# An antibody Fv against antibiotic biosynthesis monooxygenase

An arginine on a helix of antibiotic biosynthesis monooxygenase meets both chains of the starting antibody, engaging heavy-chain backbone, a heavy-chain tyrosine and a light-chain aspartate. Around it lie charged helical residues, nonpolar patches and neighboring strands.

Target sequence: MYIVGISIYVKEEFREAFIKETLENAKNTRQEPLNLRFDVPQSRDDPNKFFLYEVYKNESGMAAHKETAHYKKWRENVAPMMAKPREGIKYTNLFPETEEAFEAK

Starting Fv: VH: EVQLVQSGAEVKKPGASVKVSCKASGYTFTDHPIHWVRQAPGQGLEWIGGINPKYDLTFYRRKFQGRVTMTADTSTSTVYMELSSLRSEDTAVYYCARRDRENYQFEYWGQGTLVTVSS VL: DVQVTQSPSSLSASVGDRVTITCRSSESTENIYEDKFLSWYLHKPGKAPQLLIYEASRRASGVPDRFSGSGSGTDFTLTISSLQPEDFATYYCQQTDDARSTFGQGTKVEIK

A model of the two together, with the target as the first chain:
């Protein structure tokens, strides 16, 4: 599986616009055949801090995601809302171990 | 057909301001940002900044921060670039270009606007 | 800010020559948290710049196949396999990210 975590800080005046754009992208991403998970937690301590937790079947799933219209729209619209550059990290899944356990029912 | 049409040439004195317009057509105006690039005589291309018209959000090259203002009017599909406190070294051809949302290339350019700053 | 350096700054060539121009960026186009793309342009006096190559290696519509781009990360190359009379111009590479753009200083290709 291909797992990515993205740390995001937004400018306060654009927090609500960021949430709107990101939830639209998240809902569309969940429809991609190779996406297994797309979570958008907001920090309790800093409402302008977000984390995107994304799981794809493989690297081709992430590549396909980046080619979608909904990703490209999100990328364009949220780029100017960033208070600082986004930070992304790749992860290995230690738990759960299987694709079936990542999928929603 | 995508087209970007700029306002005409300007002659200004040092210390003045100039406002150049760029009218876009042939695409959904809020889908792609418009960027500004200039070329002074004998010099290369220099990126000035860009504007995302959906949220009226701007990025400026640090060199121009404080002297440049970009705005968008979605009702006329027009972007404006205003450069203040003009100096002789600001004499250049100023281009607007559409930055493609998908792959960031500048495929469509305005015809250019000559701004001359002289005493 | 991103620094983009082209080499050479100028060159002299004849029609039919193979021309190679290099571009080096201070920031890699390969990262996970943001997209960065490398493009090439042709620029002649009195005309707007013309897109030649985008995504490092893809030819823009209507661009002849004698133009090719290659490279990844920080190092990129534009190649003109057989220089034509209309190819004498200044060439620019450009790195663009989500927000900003940087042009190289340009490479002037002159008739020998």
């Amino acid at each position: 599986m291909y797992i990515v975590g993205i740390s995001i800080y937004v400018k306060e005046e654009f927090r609500e616009a960021f949430i709107k754009e990101t939830l639209e992208n998240a809902k569309n991403t969940r429809q991609e055949p190779l996406n297994l998970r797309f979570d958008v937690p907001q920090s309790r301590d800093d409402p302008n801090k977000f984390f995107l937790y994304e799981v794809y079947k493989n690297e081709s799933g992430m590549a396909a995601h980046k080619e979608t219209a909904h990703y490209k729209k999100w990328r364009e619209n949220v780029a100017p809302m960033m208070a600082k550059p986004r930070e992304g990290i790749k992860y290995t899944n230690l738990f759960p171990e299987t694709e079936e356990a990542f999928e929603a029912k | 057909e995508v087209q970007l049409v700029q306002s005409g040439a300007e002659v200004k004195k040092p210390g003045a301001s100039v406002k150049v317009s760029c009218k876009a057509s042939g695409y959904t105006f809020t889908d792609h940002p418009i960027h500004w690039v200039r070329q002074a005589p004998g010099q290369g291309l220099e990126w000035i900044g860009g504007i995302n018209p959906k949220y009226d959000l701007t990025f400026y090259r640090r060199k121009f921060q404080g002297r440049v203002t970009m705005t968008a009017d979605t009702s006329t599909s027009t972007v404006y670039m205003e450069l203040s406190s003009l100096r002789s070294e600001d004499t250049a051809v100023y281009y607007c270009a559409r930055r493609d949302r998908e792959n960031y290339q500048f495929e469509y350019w305005g015809q250019g606007t000559l701004v001359t700053v002289s005493s | 800010d991103v620094q983009v350096t082209q080499s050479p700054s100028s060159l002299s060539a004849s029609v039919g020559d193979r021309v190679t121009i290099t571009c080096r960026s201070s920031e890699s186009t390969e990262n996970i948290y943001e997209d960065k793309f490398l493009s090439w342009y042709l620029h002649k006096p009195g005309k707007a710049p013309q897109l030649l190559i985008y995504e490092a290696s893809r030819r823009a519509s209507g661009v002849p196949d004698r133009f090719s781009g290659s490279g990844s990360g920080t190092d990129f190359t534009l190649t003109i396999s057989s220089l034509q009379p209309e190819d004498f111009a200044t060439y620019y590479c450009q790195q663009t990210d989500d927000a900003r753009s940087t042009f190289g200083q340009g490479t002037k290709v002159e008739i020998k």

All structures and binding changes here are predicted, not measured. The prefixes H: and L: mark the antibody's heavy and light chains, and unprefixed residues belong to the target. Numbering is sequential along each chain.

## 1. H:Y55I

Checked in silico, H:Y55I looks like a major downgrade. In CDR-H2, H:Tyr55 rests against Ala17, Glu21, Asn77 and Met81 and hydrogen-bonds to Glu21. Isoleucine probably cannot span this patch, although the variant gives no reliable pose to inspect. The starting design remains the current lead.

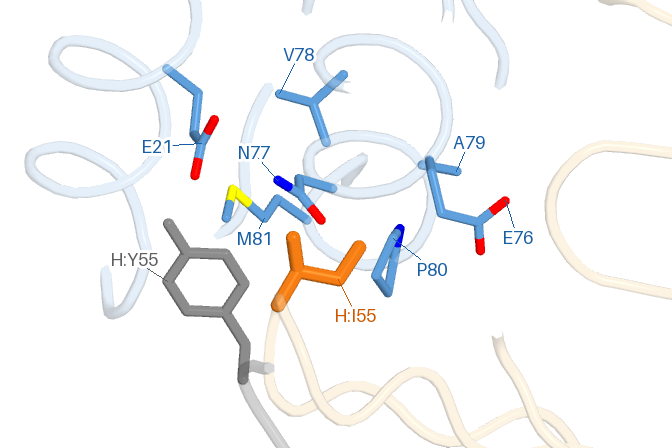
H:Y55I laid onto the earlier pose near Glu21, Asn77 and Met81, with the old side chain gray, the new one orange and target residues blue. The close-ups each come from a single predicted structure, whose polar contacts are dashed; only those that persist from model to model count as bonds in the text.

## 2. L:Y33F

Computed binding for L:Y33F is tighter. The CDR-L1 tyrosine lies along Arg86, Glu87 and Gly88, whereas phenylalanine settles against Val4, Ile6, Gly88, Ile89 and Lys90. Neighboring L:Ile32 gains contact with Tyr2. Losing the hydroxyl plausibly lets the ring occupy a more hydrophobic strand surface. This variant becomes the current lead.

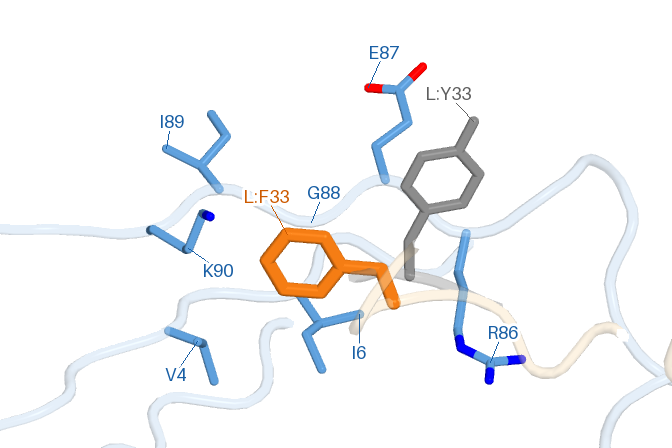
L:Y33F with Val4, Ile6 and Arg86 through Lys90.

## 3. H:Y55I/H:Y104D/L:D35Q/L:F37D

When H:Y55I/H:Y104D/L:D35Q/L:F37D is applied, predicted binding weakens sharply. No dependable pose emerges. Besides repeating the damaging isoleucine, the variant removes the H:Tyr104 ring from Arg75 and the L:Asp35 charge that pairs with Lys66 and Arg75. L:Phe37 only grazes Arg75 in the current lead. The individual costs cannot be separated.

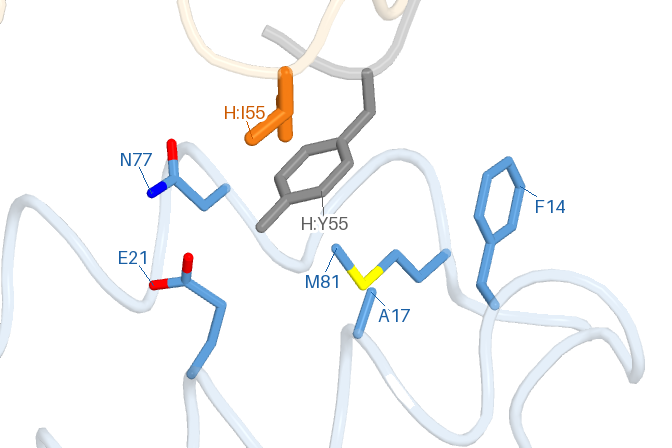
H:Y55I with Phe14, Ala17, Glu21, Asn77 and Met81.

## 4. H:P33R/H:K54Y/H:Y55W/H:R101Q

Modelled together, H:P33R/H:K54Y/H:Y55W/H:R101Q looks like a severe downgrade. H:Arg33 gains a salt bridge to Glu76, and H:Trp55 keeps the tyrosine's partners. However, H:Tyr54 gives up the salt bridge to Glu21, and H:Gln101 loses packing against Lys72 and Lys73. These losses or the added bulk may be responsible, but no replacement is isolated.

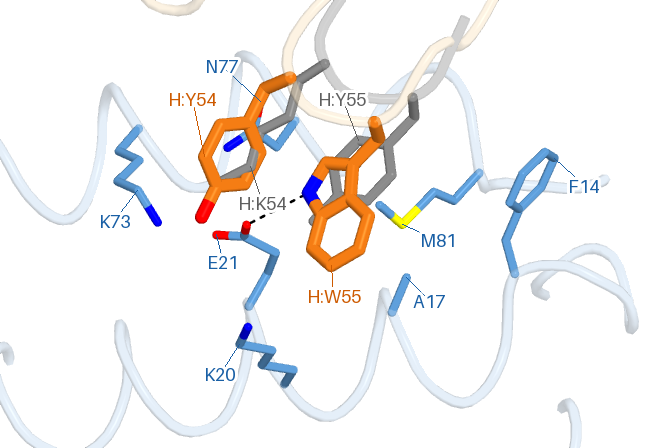
H:Y55W and H:K54Y near Ala17, Glu21, Lys73, Asn77 and Met81.

## 5. H:P33N

Computed binding for H:P33N is essentially unaltered. The CDR-H1 proline simply touches Glu76, while asparagine adds hydrogen bonds from its backbone and side chain. These may only repay the cost of removing water from the polar groups. The current lead keeps proline.

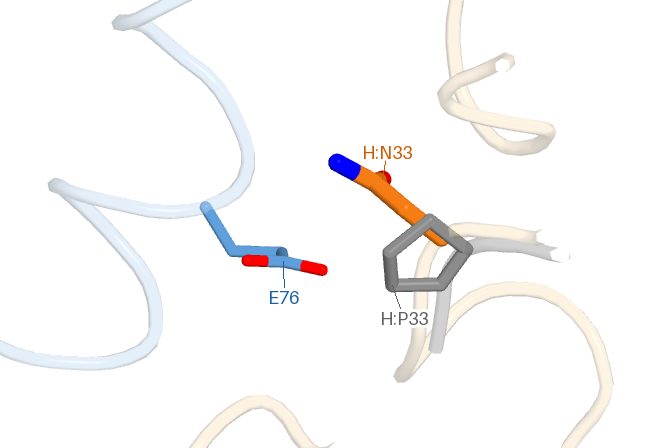
H:P33N beside Glu76.

## 6. L:I32D

With L:I32D, binding is expected to weaken greatly. Isoleucine packs against Tyr2 and Lys90. Aspartate hydrogen-bonds to Tyr2 and forms a salt bridge with Lys90, while the backbone bond to Lys66 persists. Despite the complementary charge, this strand surface seems to prefer nonpolar cover.

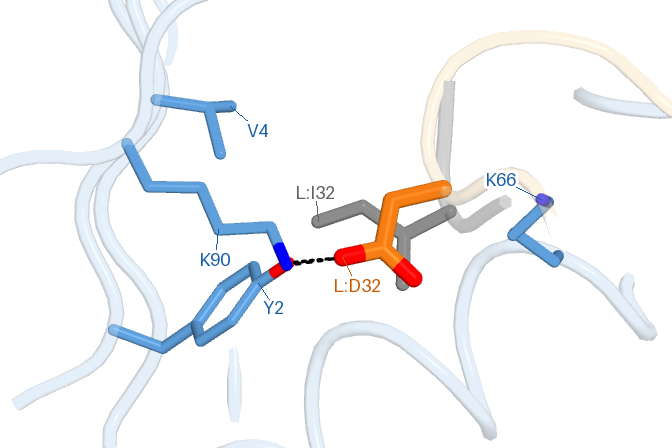
L:I32D with Tyr2, Val4, Lys66 and Lys90.

## 7. L:F37Y

In silico, L:F37Y looks like a wash. The added hydroxyl turns a glancing contact with Arg75 into a hydrogen bond, while elsewhere H:Tyr55 loses its packing against Glu21. Arg75 is already well supplied with partners, so another may add little. The replacement is not kept.

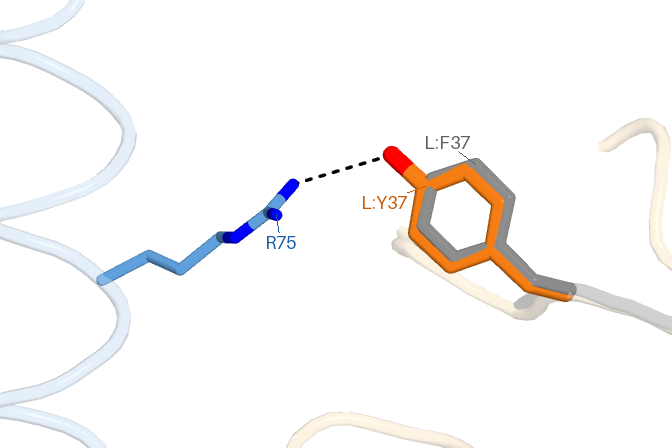
L:F37Y beside Arg75.

## 8. H:L57I/H:R101T/H:E102Y/L:D98E

The calculation for H:L57I/H:R101T/H:E102Y/L:D98E gives weaker binding. H:Ile57 still meets Phe14 and Pro80, and L:Glu98 still pairs with Arg86. CDR-H3 changes more: H:Thr101 no longer reaches Lys72 or Lys73, and H:Tyr102 lies against Ala69 and both lysines but forfeits the Lys72 salt bridge. That loop is a plausible, unproven source of the decline.

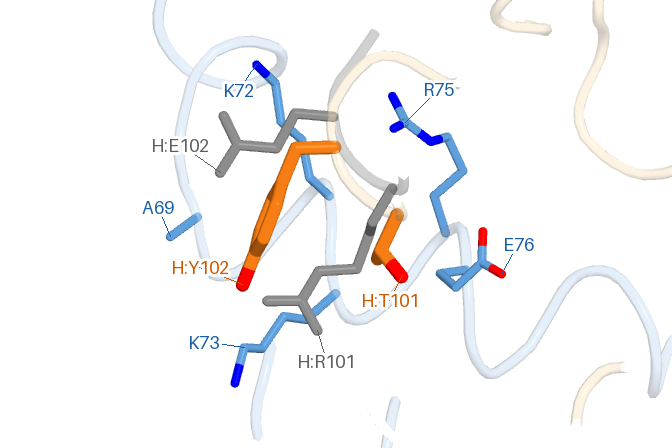
H:R101T and H:E102Y with Ala69, Lys72, Lys73, Arg75 and Glu76.

## 9. L:D98R

Once L:D98R is applied, the predicted hold on the target weakens drastically. In CDR-L3, aspartate forms a salt bridge with Arg86. Arginine hydrogen-bonds to the Ala79 backbone instead, and H:Asn52, H:Arg101 and L:Phe33 all lose contacts. Reversing the charge near Arg86 probably unsettles the wider interface.

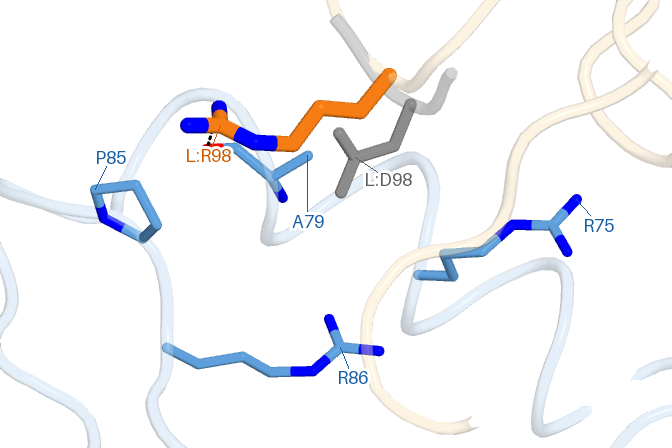
L:D98R with Arg75, Ala79, Pro85 and Arg86.

## 10. L:A99L

Checked computationally, L:A99L looks like an upgrade. Alanine has no lasting contact with the target, but leucine reaches Ala79 and Pro80. Covering this nonpolar end of the helix apparently outweighs the loss of packing between L:Ile32 and Tyr2 and between L:Asp98 and Ala79. The replacement joins L:Y33F in the current lead.

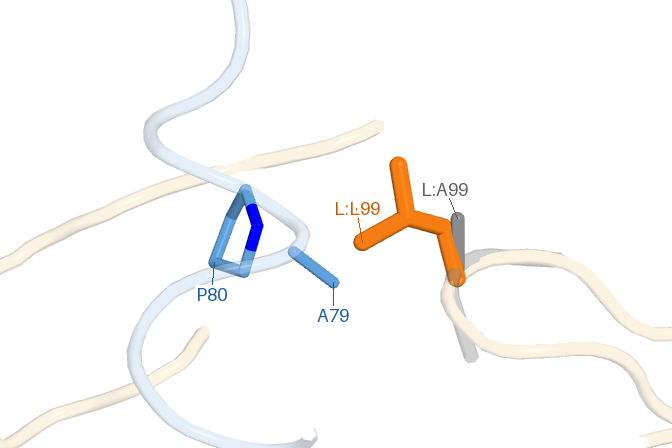
L:A99L with Ala79 and Pro80.

## 11. H:P33K

Computed binding for H:P33K is weaker. Lysine keeps proline's contact with Glu76 and adds a backbone hydrogen bond, but forms no salt bridge. Meanwhile H:Phe59 loses contact with Pro80. A long cation may fit poorly where H:Arg99 already pairs with Glu76.

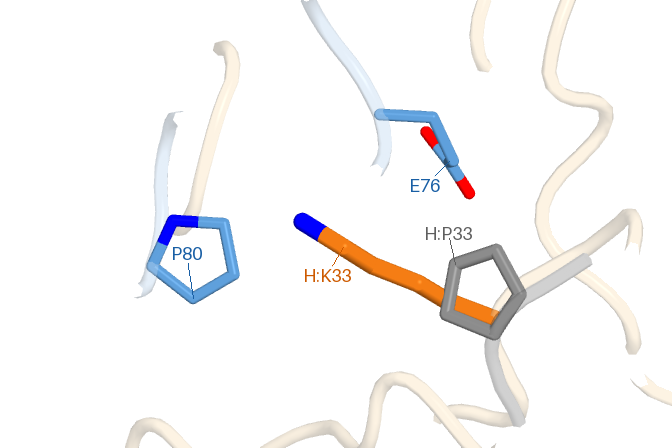
H:P33K with Glu76 and Pro80.

## 12. H:K54H

With H:K54H, binding is expected to persist about unchanged. Lysine pairs with Glu21 but sits near the like charge of Lys73, whereas histidine only brushes Glu21 and Asn77. Lost attraction and relieved repulsion may cancel. Lysine stays.

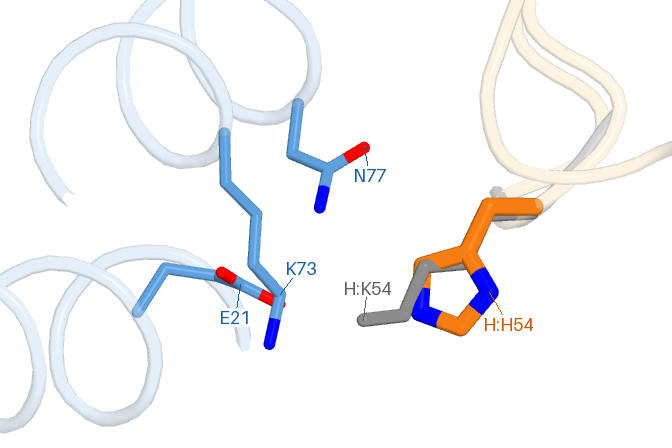
H:K54H with Glu21, Lys73 and Asn77.

## 13. H:Y104L

In the model, H:Y104L looks like an even trade. Leucine packs against Arg75 without tyrosine's hydrogen bond, suggesting that this bond is dispensable. H:Glu102 also loses its salt bridge to Lys72. The current lead retains tyrosine.

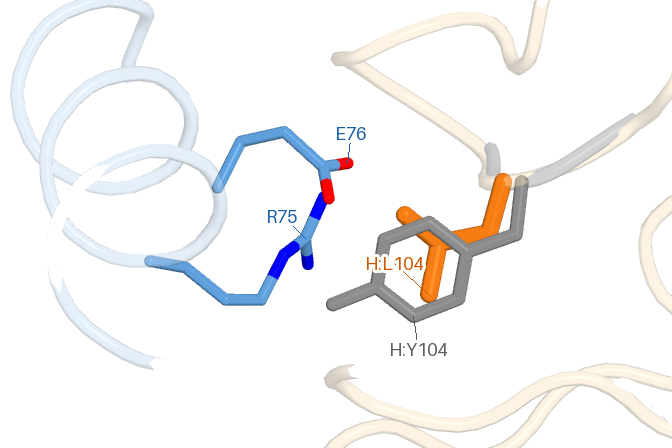
H:Y104L with Arg75 and Glu76.

## 14. H:E102D

The calculation for H:E102D gives much the same binding. The shorter acid loses the Lys72 salt bridge, yet still touches that lysine and keeps its backbone bond to Arg75. The ion pair seems to contribute little. The current lead is unchanged.

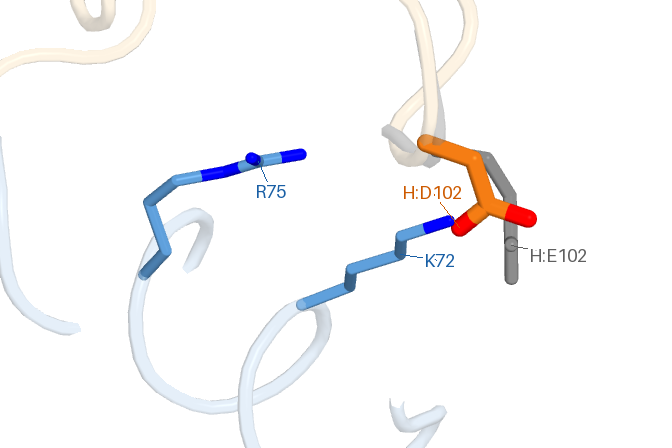
H:E102D with Lys72 and Arg75.

## 15. H:Y104I

When H:Y104I is applied, predicted binding holds roughly steady. Like leucine, isoleucine preserves packing against Arg75 without the hydrogen bond, and here the H:Glu102 backbone bond to Arg75 also lapses. Nonpolar bulk appears sufficient but offers no advantage, so tyrosine stays.

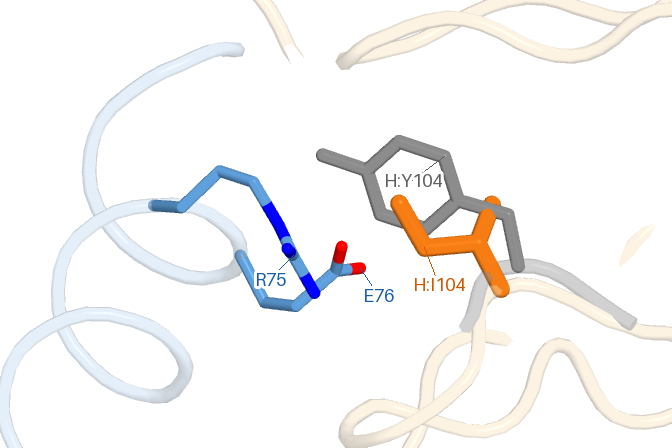
H:Y104I with Arg75 and Glu76.

## 16. H:Y55N

Examined in silico, H:Y55N looks like a steep downgrade. Asparagine abandons the tyrosine's patch and only skims Asn77. H:Asn52 also loses its hydrogen bonds to Glu76 and Asn77, and H:Lys54 its salt bridge to Glu21. Together with the isoleucine result, this suggests that the large ring braces CDR-H2 against the target.

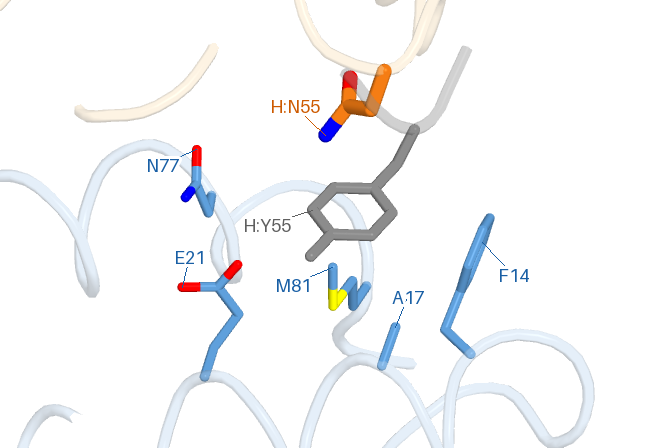
H:Y55N with Phe14, Ala17, Glu21, Asn77 and Met81.

## 17. H:P33T/H:L57I/H:E102D/L:E34I

Computed binding for H:P33T/H:L57I/H:E102D/L:E34I is tighter. H:Thr33 adds hydrogen bonds to Glu76, and L:Ile34 packs against Arg86, which glutamate scarcely reaches. H:Ile57 keeps leucine's contacts with Phe14, Pro80 and Met81, while H:Asp102, neutral on its own, again drops the Lys72 salt bridge. The new contacts may explain the gain, though similar bonds from H:Asn33 bring none, and no single replacement can be credited. All four are carried forward.

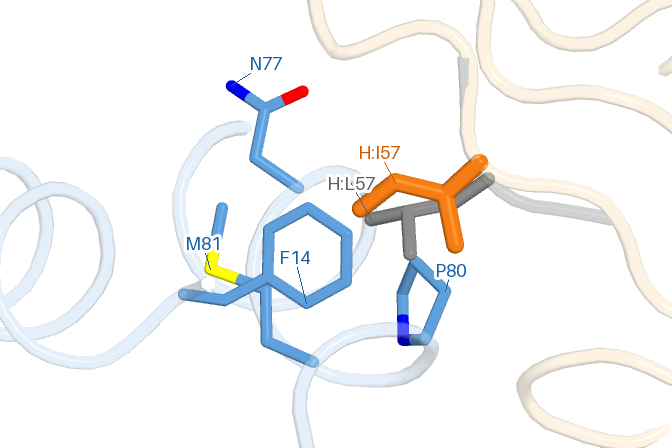
H:L57I with Phe14, Asn77, Pro80 and Met81.

## What the target asks of a binder

Variant 17 is the best design overall and is predicted to bind far better than the starting Fv. It carries H:P33T/H:L57I/H:E102D and L:Y33F/L:E34I/L:A99L.

Final Fv: VH: EVQLVQSGAEVKKPGASVKVSCKASGYTFTDHTIHWVRQAPGQGLEWIGGINPKYDITFYRRKFQGRVTMTADTSTSTVYMELSSLRSEDTAVYYCARRDRDNYQFEYWGQGTLVTVSS VL: DVQVTQSPSSLSASVGDRVTITCRSSESTENIFIDKFLSWYLHKPGKAPQLLIYEASRRASGVPDRFSGSGSGTDFTLTISSLQPEDFATYYCQQTDDLRSTFGQGTKVEIK

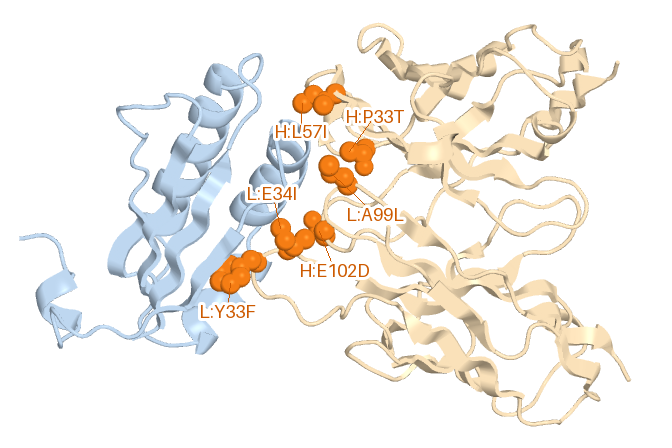
The final complex, with the target pale blue, the binder pale orange and side chains that differ from the start as orange spheres.

The predictions favor ample cover of the target's nonpolar surfaces: H:Tyr55 across Ala17 and Met81, L:Ile32 and L:Phe33 on the strands, and L:Leu99 over Ala79 and Pro80. They also favor an acid at L:98, facing Arg86. The best design retains L:Asp35 against Lys66 and Arg75, H:Arg99 against Glu76, and the long H:Arg101 along the helix, although none of these is tested alone.

At H:33, compact uncharged residues fare better than long cations. There is more latitude elsewhere: H:54 accepts histidine, H:102 either acid, and H:104 a bulky aliphatic side chain.

The predictions argue against shrinking H:Tyr55, placing an acid at L:32 or reversing the charge at L:98. At this site, an added hydrogen bond or salt bridge does not by itself promise tighter predicted binding, and the gains traceable to single replacements both accompany new nonpolar packing.